The surface covered by this antibody Fv was a mostly helical face of an Rrf2 family transcriptional regulator from Calditrichota, where an acidic stretch adjoins a hydrophobic patch. All structures and binding effects here are computed estimates that experiments would have to confirm.

Target sequence: MQLSMLGEYSLRAMLFLANEKDGTIVRISDIADEWDIPEKFLRKIIPMLNNAGLIQTIRGKNGGVRLAKNAEMITPLHILEAVEGEYVLHRCFIDNKLCQRSSWCAMHIFWRETQQKFKELLSSKTLLQLVEEIRESKRHLKQSARTISEMSVED

Starting Fv: VH: QVQLQQPGAELVRPGASVKLSCKASGYSSRLGNVNWFKQRPDQGLEWIGRIGSHFEFTHYNQKFKDKAILTVDRSSSTAYMQLSSLTSEDSAVYYCTRRWTGEDSGYPLLYWGQGTSVTVSS VL: DVVMTQTPLSLPVSLGDQASISCRSSQTVLDDDGNNLLHWYLQKPGQSPKLLIYKASNRFSGVPDRFSGSGSGTDFTLKISRVEAEDLGVYFCSQFNDDQYTFGGGTKLEIK

Numbering is sequential along each chain; H: and L: mark the heavy and light chains, and target residues have no prefix. Initially, CDR-H1 and CDR-H3 met D30, D33 and D36, while CDR-H2 lay across E34 and the hydrophobic side chains around W35.

Design 1 combined H:S53→R, H:F55→I and L:D99→R, and ranked worse than the start. H:S53 had made a backbone hydrogen bond to E34, H:F55 had nestled among L15, F16, N19, W35 and I134, and L:D99 had sat near the similarly charged D36. No reliable pose emerged to show which change hurt.

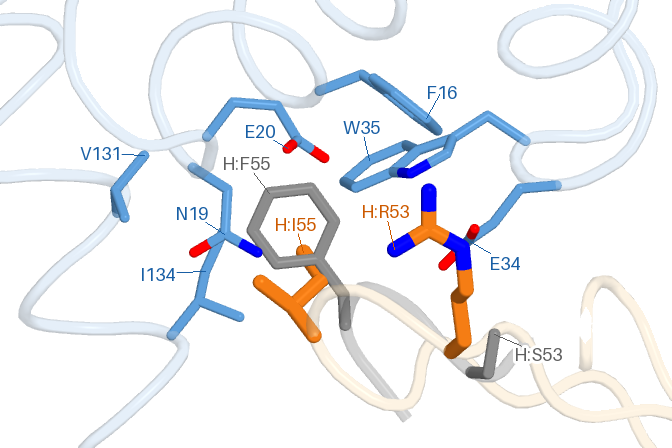
H:F55→I and H:S53→R near F16, E34, W35 and I134, with old side chains gray, new ones orange and target residues blue. Only one of the repeated predictions is pictured each time, with dashes for its possible hydrogen bonds; some don't hold up in repeat predictions, and the text doesn't count them.

With H:R30→Y, H:G52→K and L:D99→G, design 2 scored far above the start and became the running best. In a shifted pose, H:Y30 traded the arginine's salt bridges to E20 and D30 for ring contact with F16 and hydrogen bonds to D30 and E34. Where glycine had only grazed E34, H:K52 bonded to its backbone and formed a salt bridge with D36. L:G99 removed a negative charge near D36. Any of the three could have contributed.

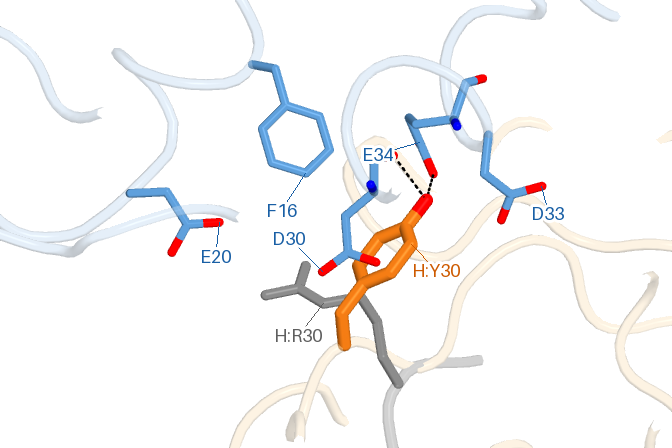
H:R30→Y beside F16, E20, D30 and E34.

Design 3 tried H:G32→L, H:S53→G and H:E103→Y; predicted affinity fell sharply. The original residues had bordered D33, E34 and K40. Leucine might have crowded the space left by glycine, but the pose was too uncertain to tell.

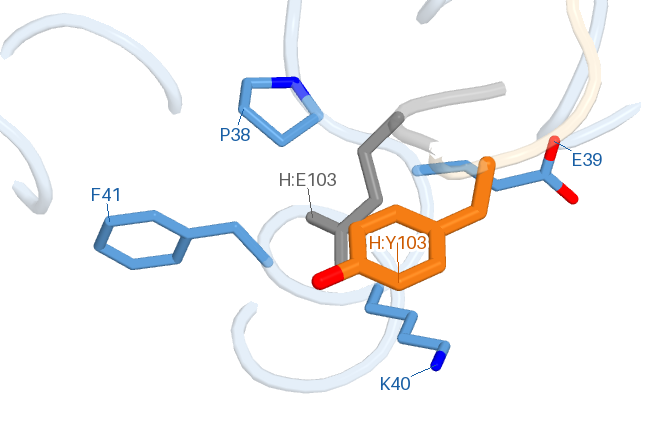
H:E103→Y near E39, K40 and F41, with the variant overlaid on the earlier pose.

Design 4, H:K52→Q alone, ranked worse. Glutamine kept the contacts with E34 but lost the salt bridge to D36. Although H:R50 took up that pairing, the result suggested that the positive charge served better at H:52.

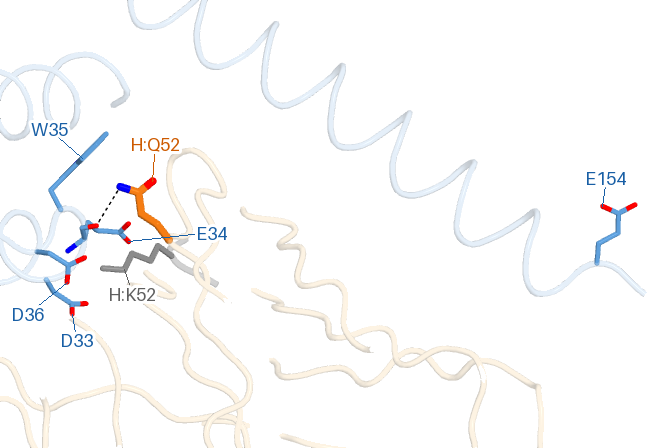
H:K52→Q beside E34 and D36.

H:K52→H, in design 5, scored far below the running best and could not be placed reliably. Shorter and usually uncharged, histidine was probably a poor substitute for a lysine spanning E34 and D36.

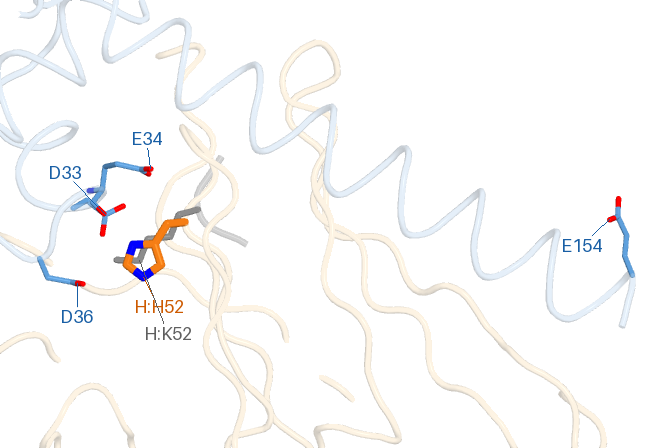
H:K52→H near D33, E34 and D36.

For design 6, carrying H:R50→K, H:H54→M and H:T58→S, predicted affinity fell. Methionine still lay against F16, N19 and E34 but gave up the histidine's hydrogen bonds, including those to N19 and E20, a plausible cost. H:K50 and H:S58 only brushed D36 and K138, respectively.

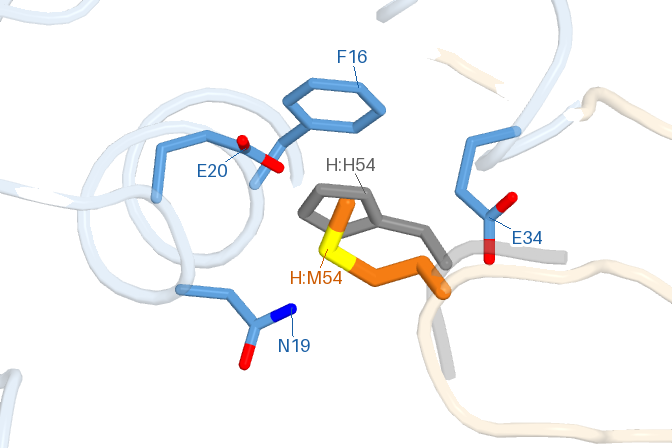
H:H54→M among F16, N19, E20 and E34.

Design 7 introduced H:S28→P, H:G32→A and H:F57→N, and ranked about level, leaving the running best in place. Proline exchanged a hydrogen bond to D30 for contact with R27, alanine skimmed E34, and asparagine lost the ring's packing against W35 and K138. New backbone bonds from H:Y27 to N62 and G63 in the shifted pose may have compensated.

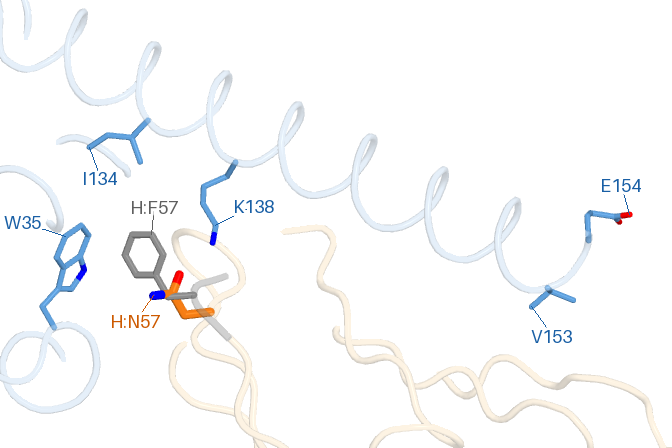
H:F57→N near W35, I134 and K138.

H:Y30→R, H:R50→K and H:D104→A made up design 8, which ranked far worse. Arginine recovered its salt bridges to E20 and D30 but lacked the tyrosine's contacts with F16 and E34, while alanine removed a salt bridge to K40. Either loss could have mattered; H:K50 scarcely reached D36.

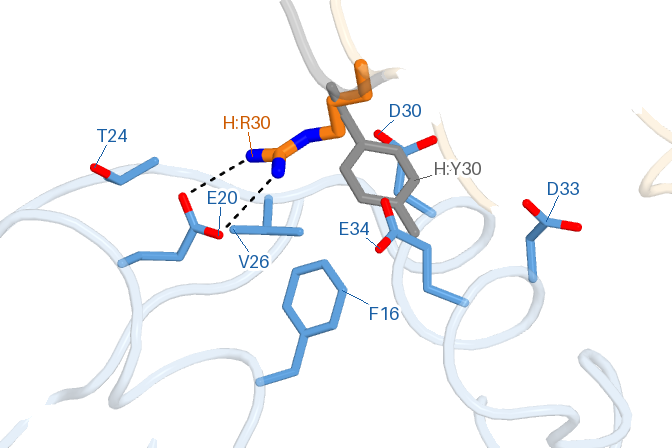
H:Y30→R near F16, E20, D30 and E34.

Design 9 brought H:Y30→L, H:R99→S and H:G102→R, and predicted affinity fell steeply. No dependable pose was found. Leucine lacked the tyrosine's hydroxyl, serine could not replace the salt bridges of H:R99 to D33 and D36, and arginine added bulk where glycine had skirted E39.

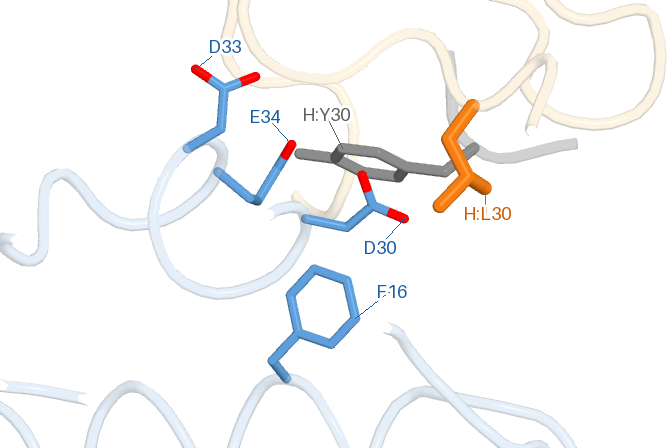
H:Y30→L near F16, D30 and E34.

With H:K52→I, H:H54→N and H:T101→V, design 10 scored far below the running best. Its placement was uncertain. Losing the lysine's charge beside D36 fitted the earlier results, but the changes beside N19 (H:54) and D33 (H:101) could not be separated from it.

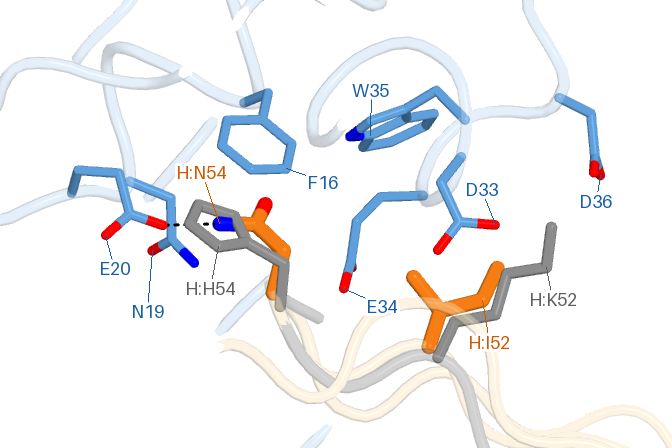
H:H54→N and H:K52→I near N19, E20, E34 and D36.

Design 11, with H:K52→E, H:E56→G and H:T101→R, ranked far worse and had no trustworthy pose. Glutamate would be expected to repel D36. Glycine also removed the side chain that had paired with K142, and arginine replaced a compact threonine against D33.

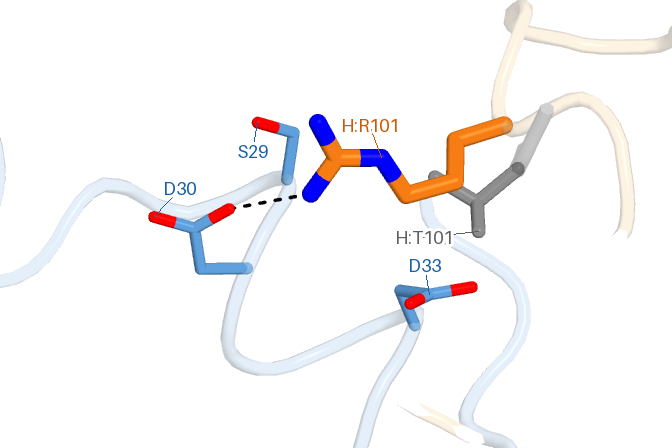
H:T101→R near S29, D30 and D33.

Predicted affinity fell for design 12, which combined H:Y30→I, H:T58→R and H:T101→Q. Isoleucine kept none of the tyrosine's contacts, and H:R58, like the threonine before it, found no lasting partner. H:Q101 gained a hydrogen bond to D33, but the Fv moved and lost backbone bonds to D33, E34 and K138.

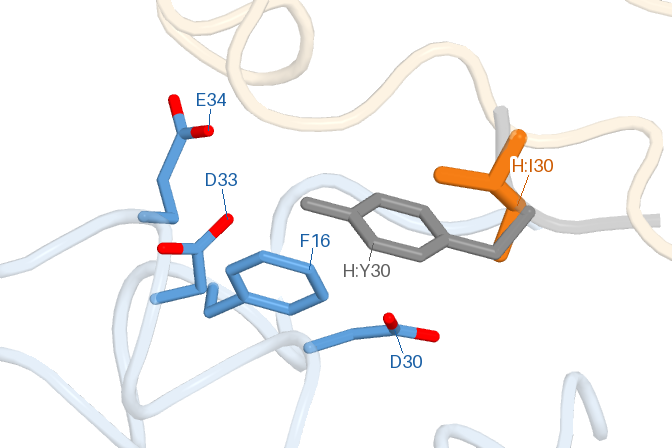
H:Y30→I near F16, D30 and E34.

Design 13 tested H:H54→N alone and scored about the same, so it was not kept. Asparagine preserved hydrogen bonds to F16, N19, E20 and E34 and added one to W35 as the pose adjusted. Its tolerance here pointed to the other mutations as the likelier trouble in design 10.

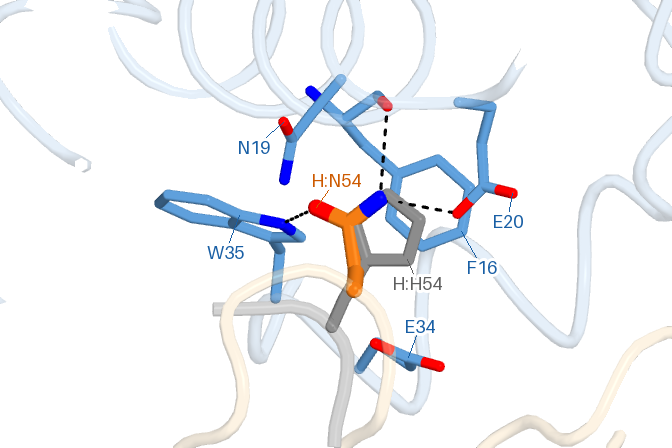
H:H54→N among F16, N19, E20, E34 and W35.

H:Y30→W, H:R99→Y and L:D98→N, in design 14, ranked worse. In an altered pose, tryptophan no longer engaged the target, suggesting that an aromatic ring alone was insufficient. H:Y99 hydrogen-bonded to D33 but forfeited the salt bridges to D33 and D36. L:98 had no persistent contact either way.

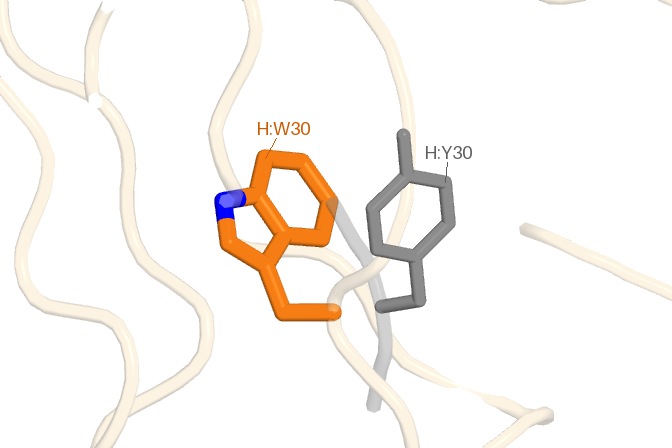
H:Y30→W, with the old binder overlaid on the new pose and no target residue close enough to draw.

Design 15 carried H:N33→D, H:R50→K and H:Y107→L, and scored below the running best. H:N33 had made a backbone hydrogen bond to the target's D33; aspartate lost it and brought a negative charge near D36. That was the most visible liability, since the other two positions stayed out of regular contact.

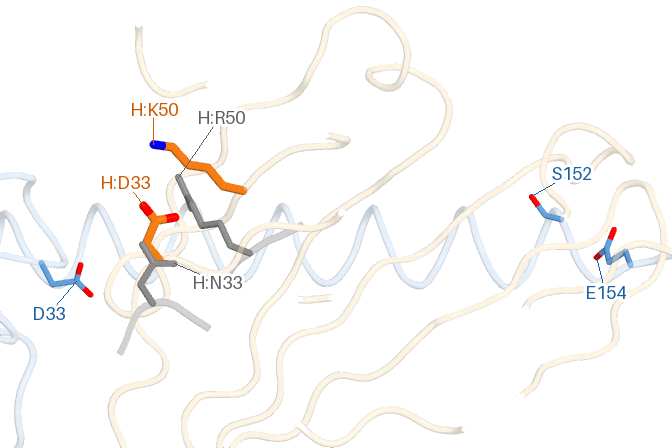
H:N33→D and H:R50→K near the target's D33, S152 and E154.

Design 16 combined H:H54→N, H:Y107→F and L:G99→D; predicted affinity rose, making it the running best. H:N54 bonded as in design 13, H:F107 lightly touched D33, and the restored L:D99 had no stable partner. Because H:H54→N alone had been neutral, the gain presumably involved the other mutations or the combination, though the contacts did not clearly explain it.

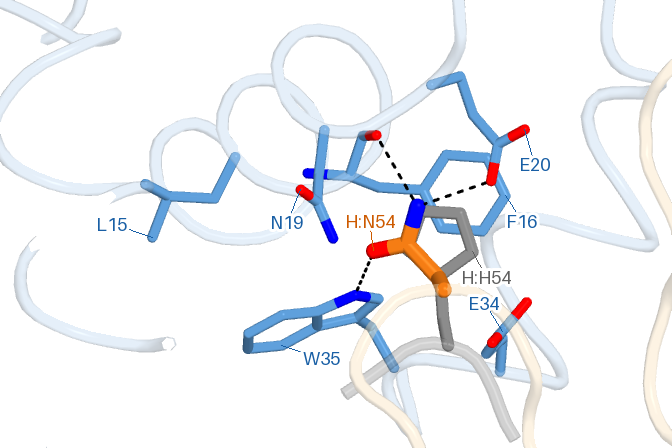
H:H54→N beside F16, N19, E20 and W35.

With L:D32→Y alone, design 17 ranked better than design 16 and was kept. The CDR-L1 aspartate had made no consistent contact. Tyrosine settled against P38, K40 and F41 and hydrogen-bonded to K40 as the pose shifted. Its ring probably suited the proline, phenylalanine and lysine's aliphatic stem while still offering a polar group.

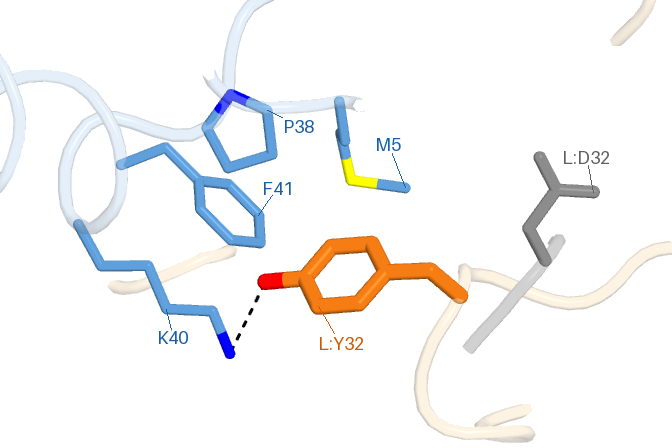
L:D32→Y beside P38, K40 and F41, with the old binder overlaid on the new pose.

Design 17 was the best overall, scoring far above the start with a confidently predicted interface. It carried H:R30→Y, H:G52→K, H:H54→N, H:Y107→F and L:D32→Y.

Final Fv: VH: QVQLQQPGAELVRPGASVKLSCKASGYSSYLGNVNWFKQRPDQGLEWIGRIKSNFEFTHYNQKFKDKAILTVDRSSSTAYMQLSSLTSEDSAVYYCTRRWTGEDSGFPLLYWGQGTSVTVSS VL: DVVMTQTPLSLPVSLGDQASISCRSSQTVLDYDGNNLLHWYLQKPGQSPKLLIYKASNRFSGVPDRFSGSGSGTDFTLKISRVEAEDLGVYFCSQFNDDQYTFGGGTKLEIK

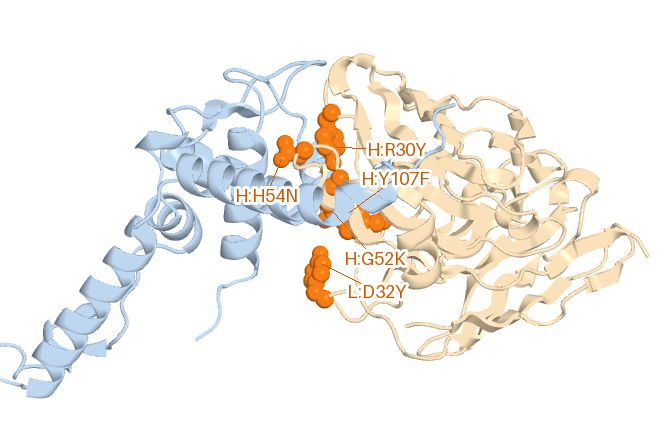
The final complex, with the target pale blue, the binder pale orange and side chains that differ from the start as orange spheres.

The predictions favored positive charge facing D33 and D36, supplied by H:K52, H:R98 and H:R99, and tyrosine at L:32 against P38, K40 and F41. Single mutations directly supported H:K52 and L:Y32. They also favored tyrosine at H:30, combining ring contact with F16 and hydrogen bonding to E34, although every alternative came with other changes. H:54 accepted histidine or asparagine as a hydrogen-bonding partner near N19 and E20. In the final model, H:F55 covered the hydrophobic patch of L15, W35, V131 and I134, and H:F107 rested against D36 and I37.

The predictions argued against replacing H:K52 and, less directly, against a nonpolar H:54, an acidic H:33 or losing H:R99. Charge near D36 was not an absolute rule, since L:D99 remained close to it in the best design. Overall, the models preferred long basic side chains over the acidic stretch, with aromatic rings on the nonpolar surfaces at either side.